Mutating a minibinder against a Bacillus cereus group acyl carrier protein

The target is an acyl carrier protein from the Bacillus cereus group.

Target sequence: MNSIISEKISYKEVQEVLIAVIKKETYLDEVKLDSTLQNLDIDSLLFAEILVNVQNEFDQDIEIEKYLAKEVSSPTVKNVVEALYKALNV

Starting binder sequence: SEEEEEEDLEEIEEIRRKLEDYKPRAARLFESGRISLTSFEAMLYLDFGADEALSKPSKKLVERVKRLAELIFERVLEAEEEEEAEQ

Computed backbone of the complex, before any changes:
């Protein structure tokens, strides 16, 4: 089914999926948008796992590297949502 | 326990052995556009994570390595099946 690929995925849906995956992988009850990955104790290995799970949820390969600012030491959850939204709606 | 720790390390060693086989397969799939850079880079992070788990084991690190290995090895197999279905 290609309808998901041809339709834009909403910002809200991206946010809900990312937060759900983060909660599942970190076992946190709450994930705030302005928390940094560092504050949530998400290292590179865990972040890679989170991104692969998000790819599985949307059944799409996702490339977010060009949408994440290289200048910040640790992006916020909101920054990742924005990067995912852009990558999914290219 | 000592038995539980030994089982965890054996699992990491098996993942490391599978990585020797899966890395060139993942590279070919990436070069042909069948898996994303995100998936290929996750394979590289897995390689580093497995080495770290063997030298400085912890239950948290072992669990992360096992989870990521399952996801990535499955993705490689899926991509290969998709490729075969096109032939």
């Amino acid at each position: 089914m290609n309808s998901i690929i041809s339709e834009k995925i909403s910002y809200k849906e991206v946010q809900e999926v990312l937060i759900a995956v983060i909660k599942k992988e970190t076992y946190l009850d709450e994930v705030k948008l302005d928390s940094t990955l560092q504050n949530l104790d998400i290292d590179s290995l865990l972040f890679a796992e989170i991104l692969v799970n998000v790819q599985n949820e949307f059944d799409q390969d996702i490339e977010i590297e060009k949408y994440l600012a290289k200048e910040v030491s640790s992006p916020t959850v909101k920054n990742v949502v924005e990067a995912l939204y852009k990558a999914l709606n290219v | 326990s000592e038995e539980e720790e030994e089982e965890d390390l054996e699992e990491i060693e098996e993942i490391r052995r599978k990585l020797e086989d899966y890395k060139p397969r993942a590279a070919r799939l990436f070069e042909s556009g069948r898996i994303s850079l995100t998936s290929f880079e996750a394979m590289l992070y897995l390689d580093f994570g497995a080495d770290e788990a063997l030298s400085k084991p912890s239950k948290k690190l072992v669990e992360r390595v096992k989870r990521l290995a399952e996801l990535i090895f499955e993705r490689v197999l899926e991509a290969e099946e998709e490729e075969e279905a096109e032939q």

All structures and outcomes here are computed predictions, and none has been confirmed by experiment.

1. Carrying the mutation Glu14 to Ala, the binder is predicted to bind like the starting design, which remains the reference. This helix 1 position makes no lasting contact with the target as either residue, so removing its charge probably matters little. Elsewhere, the binder's Tyr45 gains contact with target Ala48, while its Ile72 loses contact with target Val52.

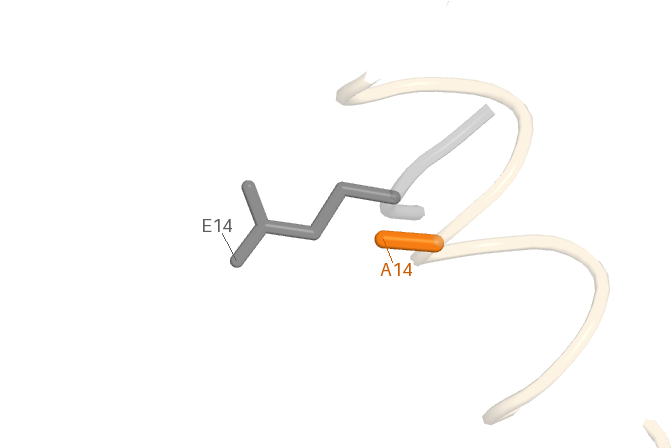
Glu14 to Ala, with no target residue near enough to draw; close-ups show the old side chain in gray, the new one in orange and target residues in blue. Here and below, any dashes link polar atoms that lie close in one sampled model; the text goes by what most predictions agree on, which may be fewer bonds.

2. When Arg67 to Tyr is introduced into the reference, predicted binding holds steady. From helix 3, the arginine forms salt bridges with target Glu25 and Glu49 and a hydrogen bond with target Tyr27. Tyrosine gives these up, but lies against Glu49 and Asn53 of the target and hydrogen-bonds to the latter. The new interactions may offset the lost charge pairing. The reference keeps Arg67.

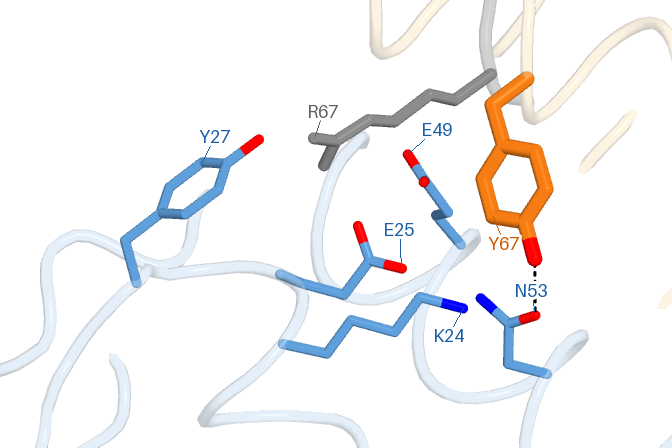
Arg67 to Tyr, with target Lys24, Glu25, Tyr27, Glu49 and Asn53.

3. Tyr45 to Thr is evaluated next, and the prediction is favorable. In helix 2, the tyrosine rests against target Ser44, whereas threonine touches both Ser44 and Leu45. The binder's Arg64 also gains a hydrogen bond to the backbone of target Asp41 and contact with Asp43, and its Glu41 meets target Glu65. A smaller side chain may let the surfaces settle closer together. This variant becomes the reference.

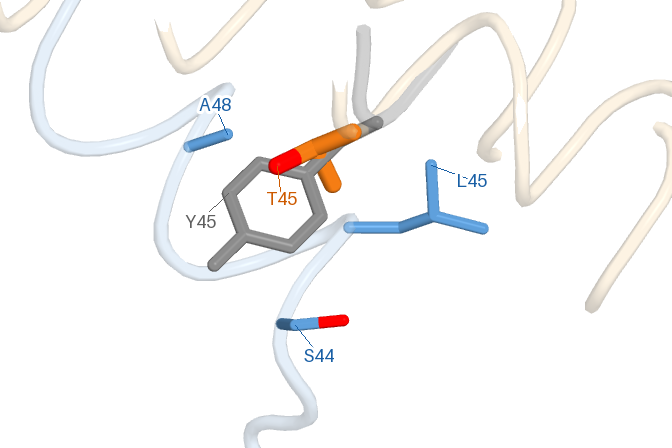
Tyr45 to Thr, with target Ser44, Leu45 and Ala48.

4. Following Glu41 to Asn and Leu71 to Phe, the complex shows impaired binding in the model. In helix 2, asparagine replaces a likely repulsion from target Glu65 with a hydrogen bond. In helix 3, phenylalanine keeps the leucine's contacts with target Glu49 and Val52 and adds Asn53. The binder's Thr38 gains a hydrogen bond to the backbone of target Ile64 but slips off Gln55. The ring may be too bulky, though this round cannot separate the mutations. Neither is kept.

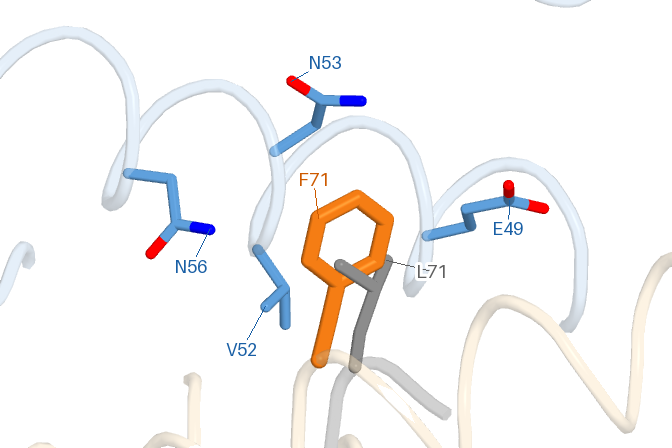
Leu71 to Phe, with target Glu49, Val52, Asn53 and Asn56.

5. The binder next receives Phe48 to Lys and Leu68 to Phe, and the predicted outcome is a decline. Position 48, in helix 2, has no stable target contact before or after. In helix 3, Phe68 adds target Leu45 to the leucine's partners, Ala48 and Glu49. However, the binder's Lys60 loses its salt bridge to target Asp41, its Thr45 leaves Ser44, and its Glu41 leaves Glu65. The larger ring could be displacing the binder, or Lys48 could be disturbing its fold. The reference stands.

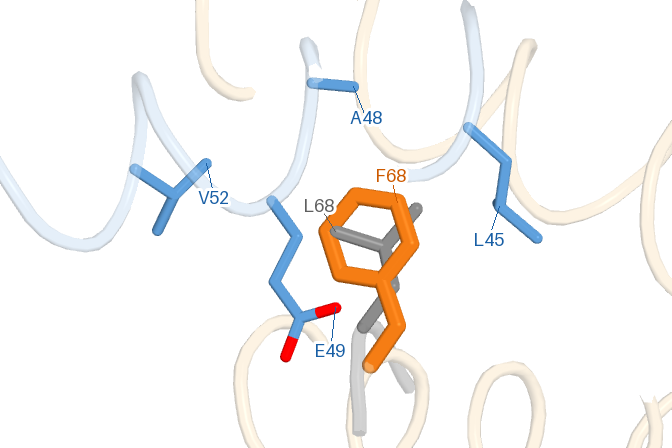
Leu68 to Phe, with target Leu45, Ala48, Glu49 and Val52.

6. Under Ser39 to Gly and Glu41 to Leu, both in helix 2, predicted binding is much worse. Glycine cannot make the serine's hydrogen bond to target Gln55, and the binder's Thr38 loses contact with that residue too. Leucine removes the like charge beside target Glu65 but offers it no polar partner. Glycine also tends to loosen helices, so either mutation could contribute. Both are discarded.

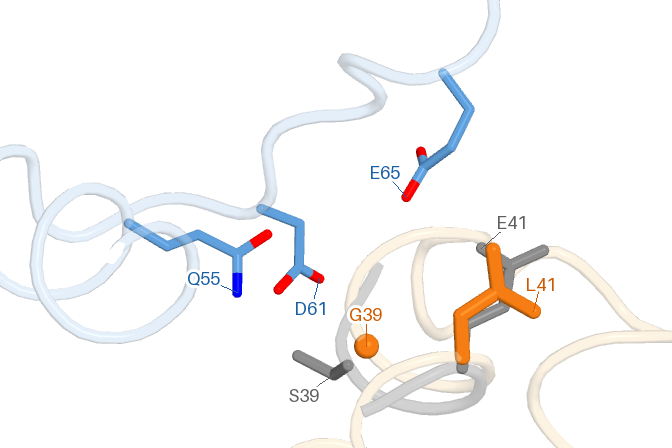
Glu41 to Leu and Ser39 to Gly, with target Gln55, Asp61 and Glu65.

7. Carrying Lys60 to Gln and Ile72 to Tyr, the binder is predicted to bind far worse than the reference. Both sit in helix 3, where Lys60 pairs with target Asp41 and Ile72 only grazes target Val52. The variant cannot be placed reliably on the target, so its contacts are unknown. Glutamine lacks the charge for a salt bridge and tyrosine adds bulk, but their shares of the loss are unclear. The reference is unchanged.

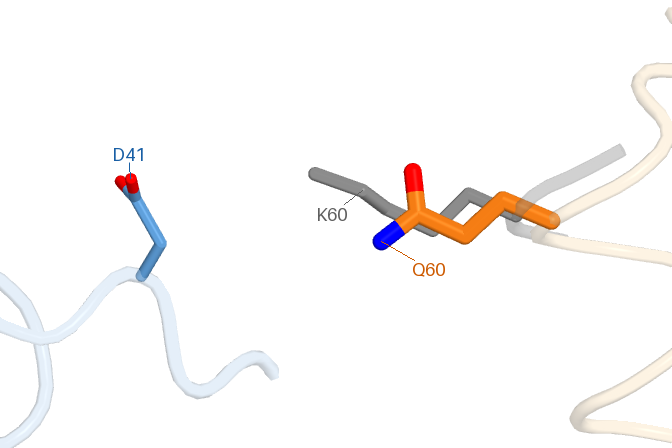
Lys60 to Gln, with target Asp41.

8. When Arg67 to Met is introduced, predicted binding declines. The salt bridges to target Glu25 and Glu49 disappear, and methionine just brushes Glu49. The binder's Arg64 turns toward Glu25, giving up its backbone bond to target Asp41 and its close contact with Asp43. Since tyrosine is tolerated here in round 2, the position seems to need a polar interaction, though not necessarily a charge. Arg67 stays.

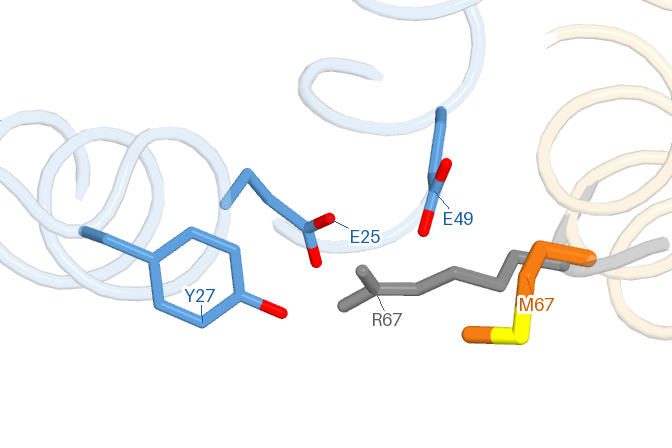
Arg67 to Met, with target Glu25, Tyr27 and Glu49.

9. Leu68 to Trp is evaluated alone, and the prediction is strongly unfavorable. Leucine fits against Ala48 and Glu49 on a target helix, whereas the tryptophan variant yields no dependable bound structure. The likely reason is too little room for so large a ring, which would also fit the decline with phenylalanine in round 5. The reference keeps Leu68.

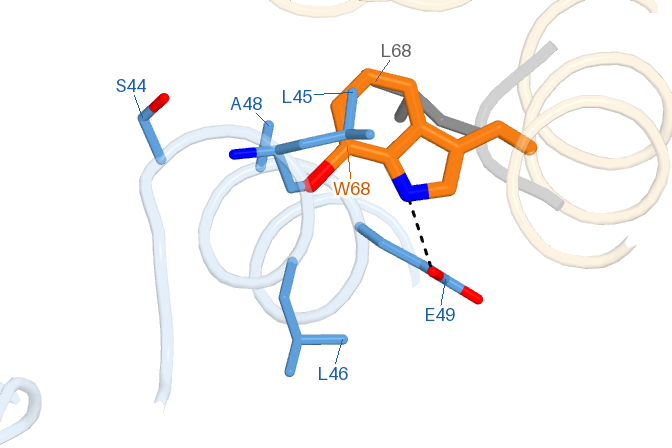
Leu68 to Trp, with target Ser44, Leu45, Leu46, Ala48 and Glu49.

10. Following Ser36 to Thr and Leu71 to Tyr, the complex shows severely impaired binding in the model. Ser36, in the loop before helix 2, hydrogen-bonds to target Gln55 and touches Asp61, while Leu71 covers target Glu49 and Val52. The variant's placement is too uncertain to read new contacts. An aromatic residue at 71 again accompanies a loss, but threonine's extra methyl group could also crowd the loop. Neither mutation is carried forward.

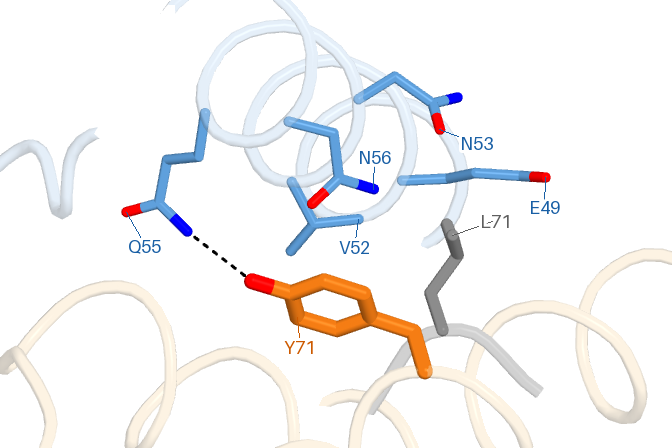
Leu71 to Tyr, with target Glu49, Val52, Asn53, Gln55 and Asn56.

11. The binder's Glu63 is mutated to Thr, and the predicted outcome is essentially no change. This helix 3 glutamate makes only glancing contact with target Tyr27, and threonine makes none that persists. The position appears peripheral, and the reference stays as it is.

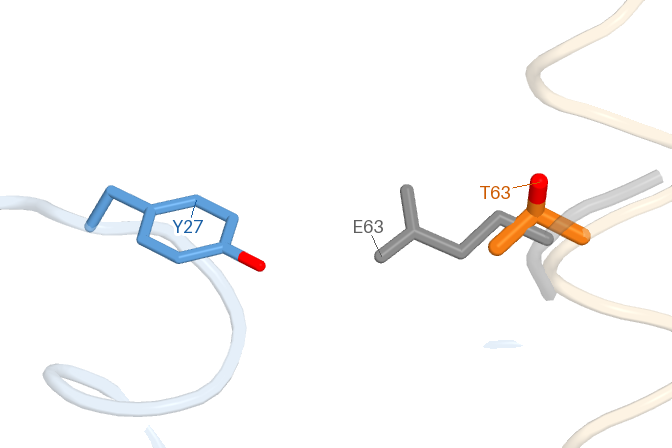
Binder Glu63 to Thr, with target Tyr27.

12. Under Lys23 to Leu and Leu37 to Arg, predicted binding is better. Position 23, in helix 1, stays clear of the target. In helix 2, Arg37 lies against target Glu65 as the leucine does. Its positive charge may suit this acidic area, although no salt bridge appears. The binder's Val65 gains contact with target Leu45, while its Glu41 eases off target Glu65. The gain cannot be assigned to either mutation, and both enter the reference.

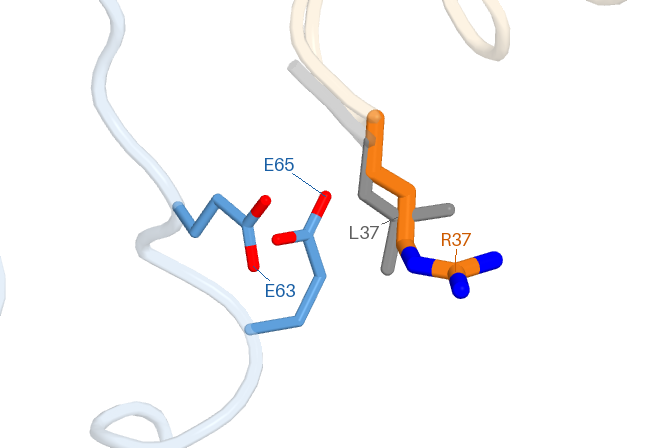
Leu37 to Arg, with target Glu63 and Glu65.

13. Carrying Arg37 to Tyr and Thr38 to Met, the binder is predicted to bind far worse than the reference. At this end of helix 2, Tyr37 touches target Glu63 and hydrogen-bonds to Glu65. Met38 keeps the threonine's contacts with target Leu51 and Gln55 and reaches Ile62 and Ile64, but the hydrogen bond to the Ile62 backbone is gone. The binder's Val65 also leaves target Leu45. Broader contact apparently fails to make up for the lost bond, the lost charge or both. The variant is dropped.

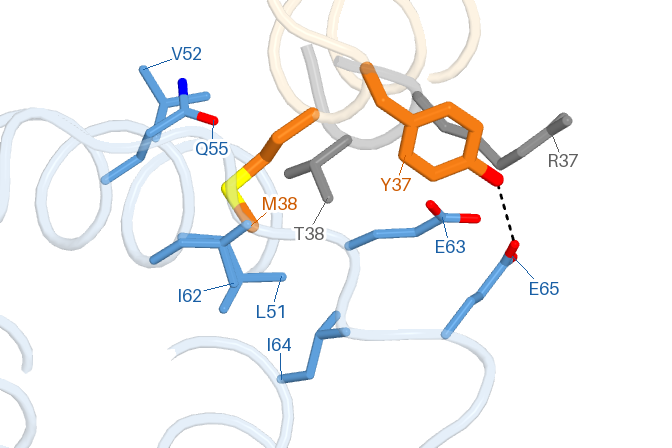
Thr38 to Met and Arg37 to Tyr, with target Leu51, Val52, Gln55, Ile62, Glu63, Ile64 and Glu65.

14. When Glu41 to Asn and Arg75 to Lys are introduced, predicted binding improves. Asn41 again trades a like-charge encounter with target Glu65 for a hydrogen bond. In helix 3, Arg75 skims target Asp61, while lysine lightly touches Val52, Gln55 and Asn56. The contacts point toward Asn41 as the helpful mutation, and so toward Phe71 as the problem in round 4, but neither is tested alone. Asn41 and Lys75 both join the reference.

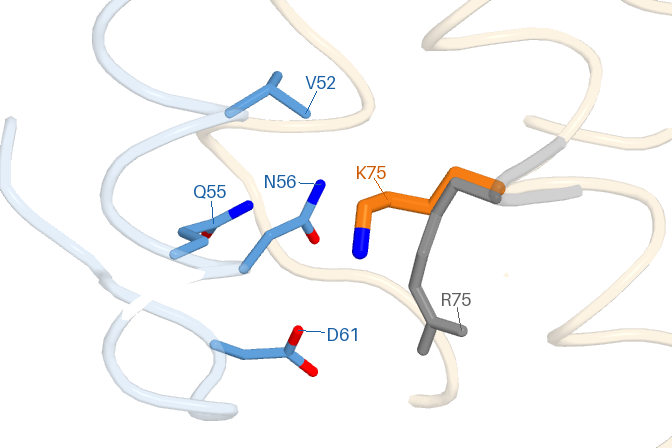
Arg75 to Lys, with target Val52, Gln55, Asn56 and Asp61.

15. Glu86 to Ala is evaluated, and the prediction is neutral. The position lies at the far end of helix 3, where neither side chain engages the target. As in round 1, removing a distant negative charge seems to make little difference. The mutation is not kept.

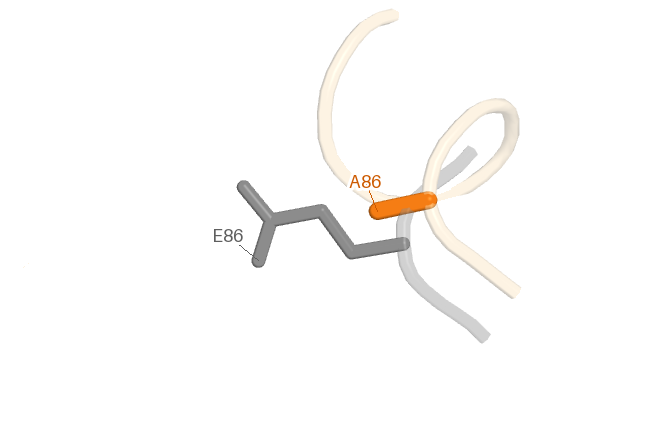
Glu86 to Ala, with no target residue near enough to draw.

16. Following the binder mutations Leu46 to Met and Leu68 to Lys, the complex shows greatly impaired binding in the model. In the reference, Leu46 of helix 2 just reaches target Leu45, and Leu68 sits against target Ala48 and Glu49. No trustworthy arrangement emerges for the variant. Despite the nearby glutamate, lysine may be costly to bury in a snug site suited to leucine, though Met46 could contribute as well. Both leucines stay.

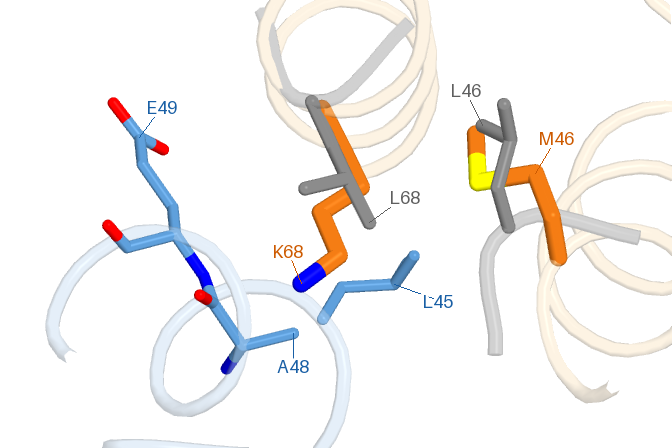
Leu68 to Lys and Leu46 to Met, laid onto the reference's pose, with target Leu45, Ala48 and Glu49.

17. The binder receives Ala42 to Leu and Arg64 to Gln, and the predicted outcome is a steep decline. In helix 3, Arg64 forms salt bridges with target Asp41 and Asp43, bonds to the Asp41 backbone, and lies along Leu45 and Leu46. Glutamine manages only a hydrogen bond to Asp43. In helix 2, Leu42 presses against target Ala48 and Val52, which alanine scarcely reaches. The binder's Ser36 shifts its hydrogen bond from target Gln55 to Asp61, and its Thr38 leaves Leu51. Losing the arginine's network is a plausible cause, as is wedging by Leu42. Neither mutation is kept.

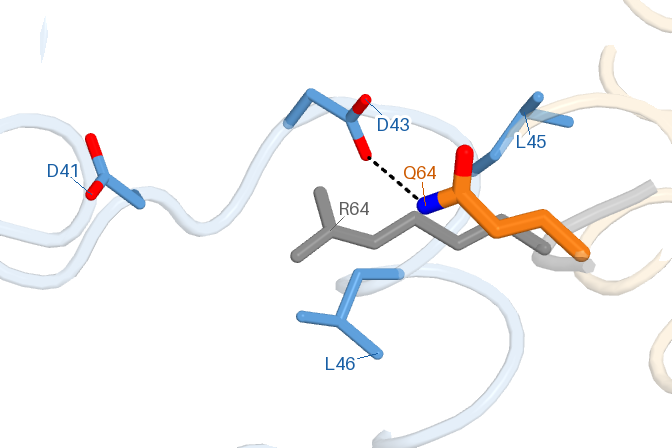
Arg64 to Gln, with target Asp41, Asp43, Leu45 and Leu46.

The best design overall is the reference from round 14, which carries Lys23 to Leu, Leu37 to Arg, Glu41 to Asn, Tyr45 to Thr and Arg75 to Lys. It is predicted to bind far better than the starting design, with a confidently modelled interface.

Final binder sequence: SEEEEEEDLEEIEEIRRKLEDYLPRAARLFESGRISRTSFNAMLTLDFGADEALSKPSKKLVERVKRLAELIFEKVLEAEEEEEAEQ

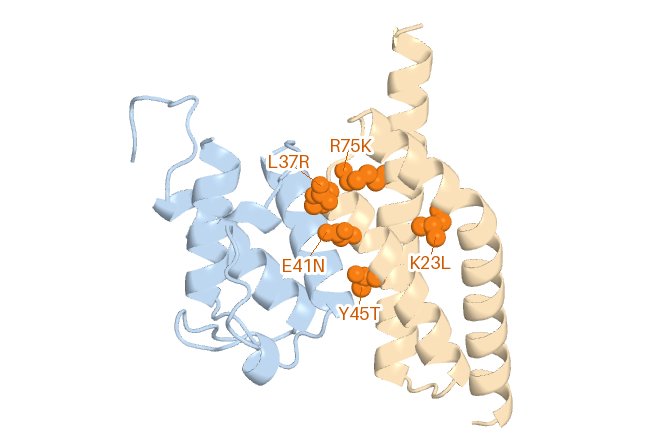
The final complex, with the target in pale blue, the binder in pale orange and side chains that differ from the start as orange spheres.

The predictions favor a binder that answers this target's acidic residues with positive or polar side chains. On helix 3, Lys60 and Arg64 pair with the target loop holding Asp41 and Asp43, and Arg67 pairs with target Glu25 and Glu49. Tyrosine is tolerated at 67, while methionine fares worse. Near target Glu65, the favored combination is Arg37 and Asn41, without the starting design's negative charge at 41.

Small polar residues suit the rest of the helix 2 side. The binder's Ser36 and Ser39 hydrogen-bond to target Gln55, Thr38 bonds to the target's Ile62 backbone and Glu65, and Thr45 fits against target Ser44 and Leu45. Threonine at 45 is the only gain isolated to a single mutation. Across the target's Leu45, Ala48, Glu49 and Val52, the predictions favor the moderately sized aliphatic side chains of Val65, Leu68 and Leu71.

They disfavor aromatic bulk at 68 or 71, lysine at 68, and loss of the polar groups at 38, 39, 60 or 64, although most of that evidence comes from paired mutations. The substitutions tried at binder positions 14, 63 and 86 offer no predicted benefit, and extra contact is no guarantee of one when it costs an existing hydrogen bond or salt bridge.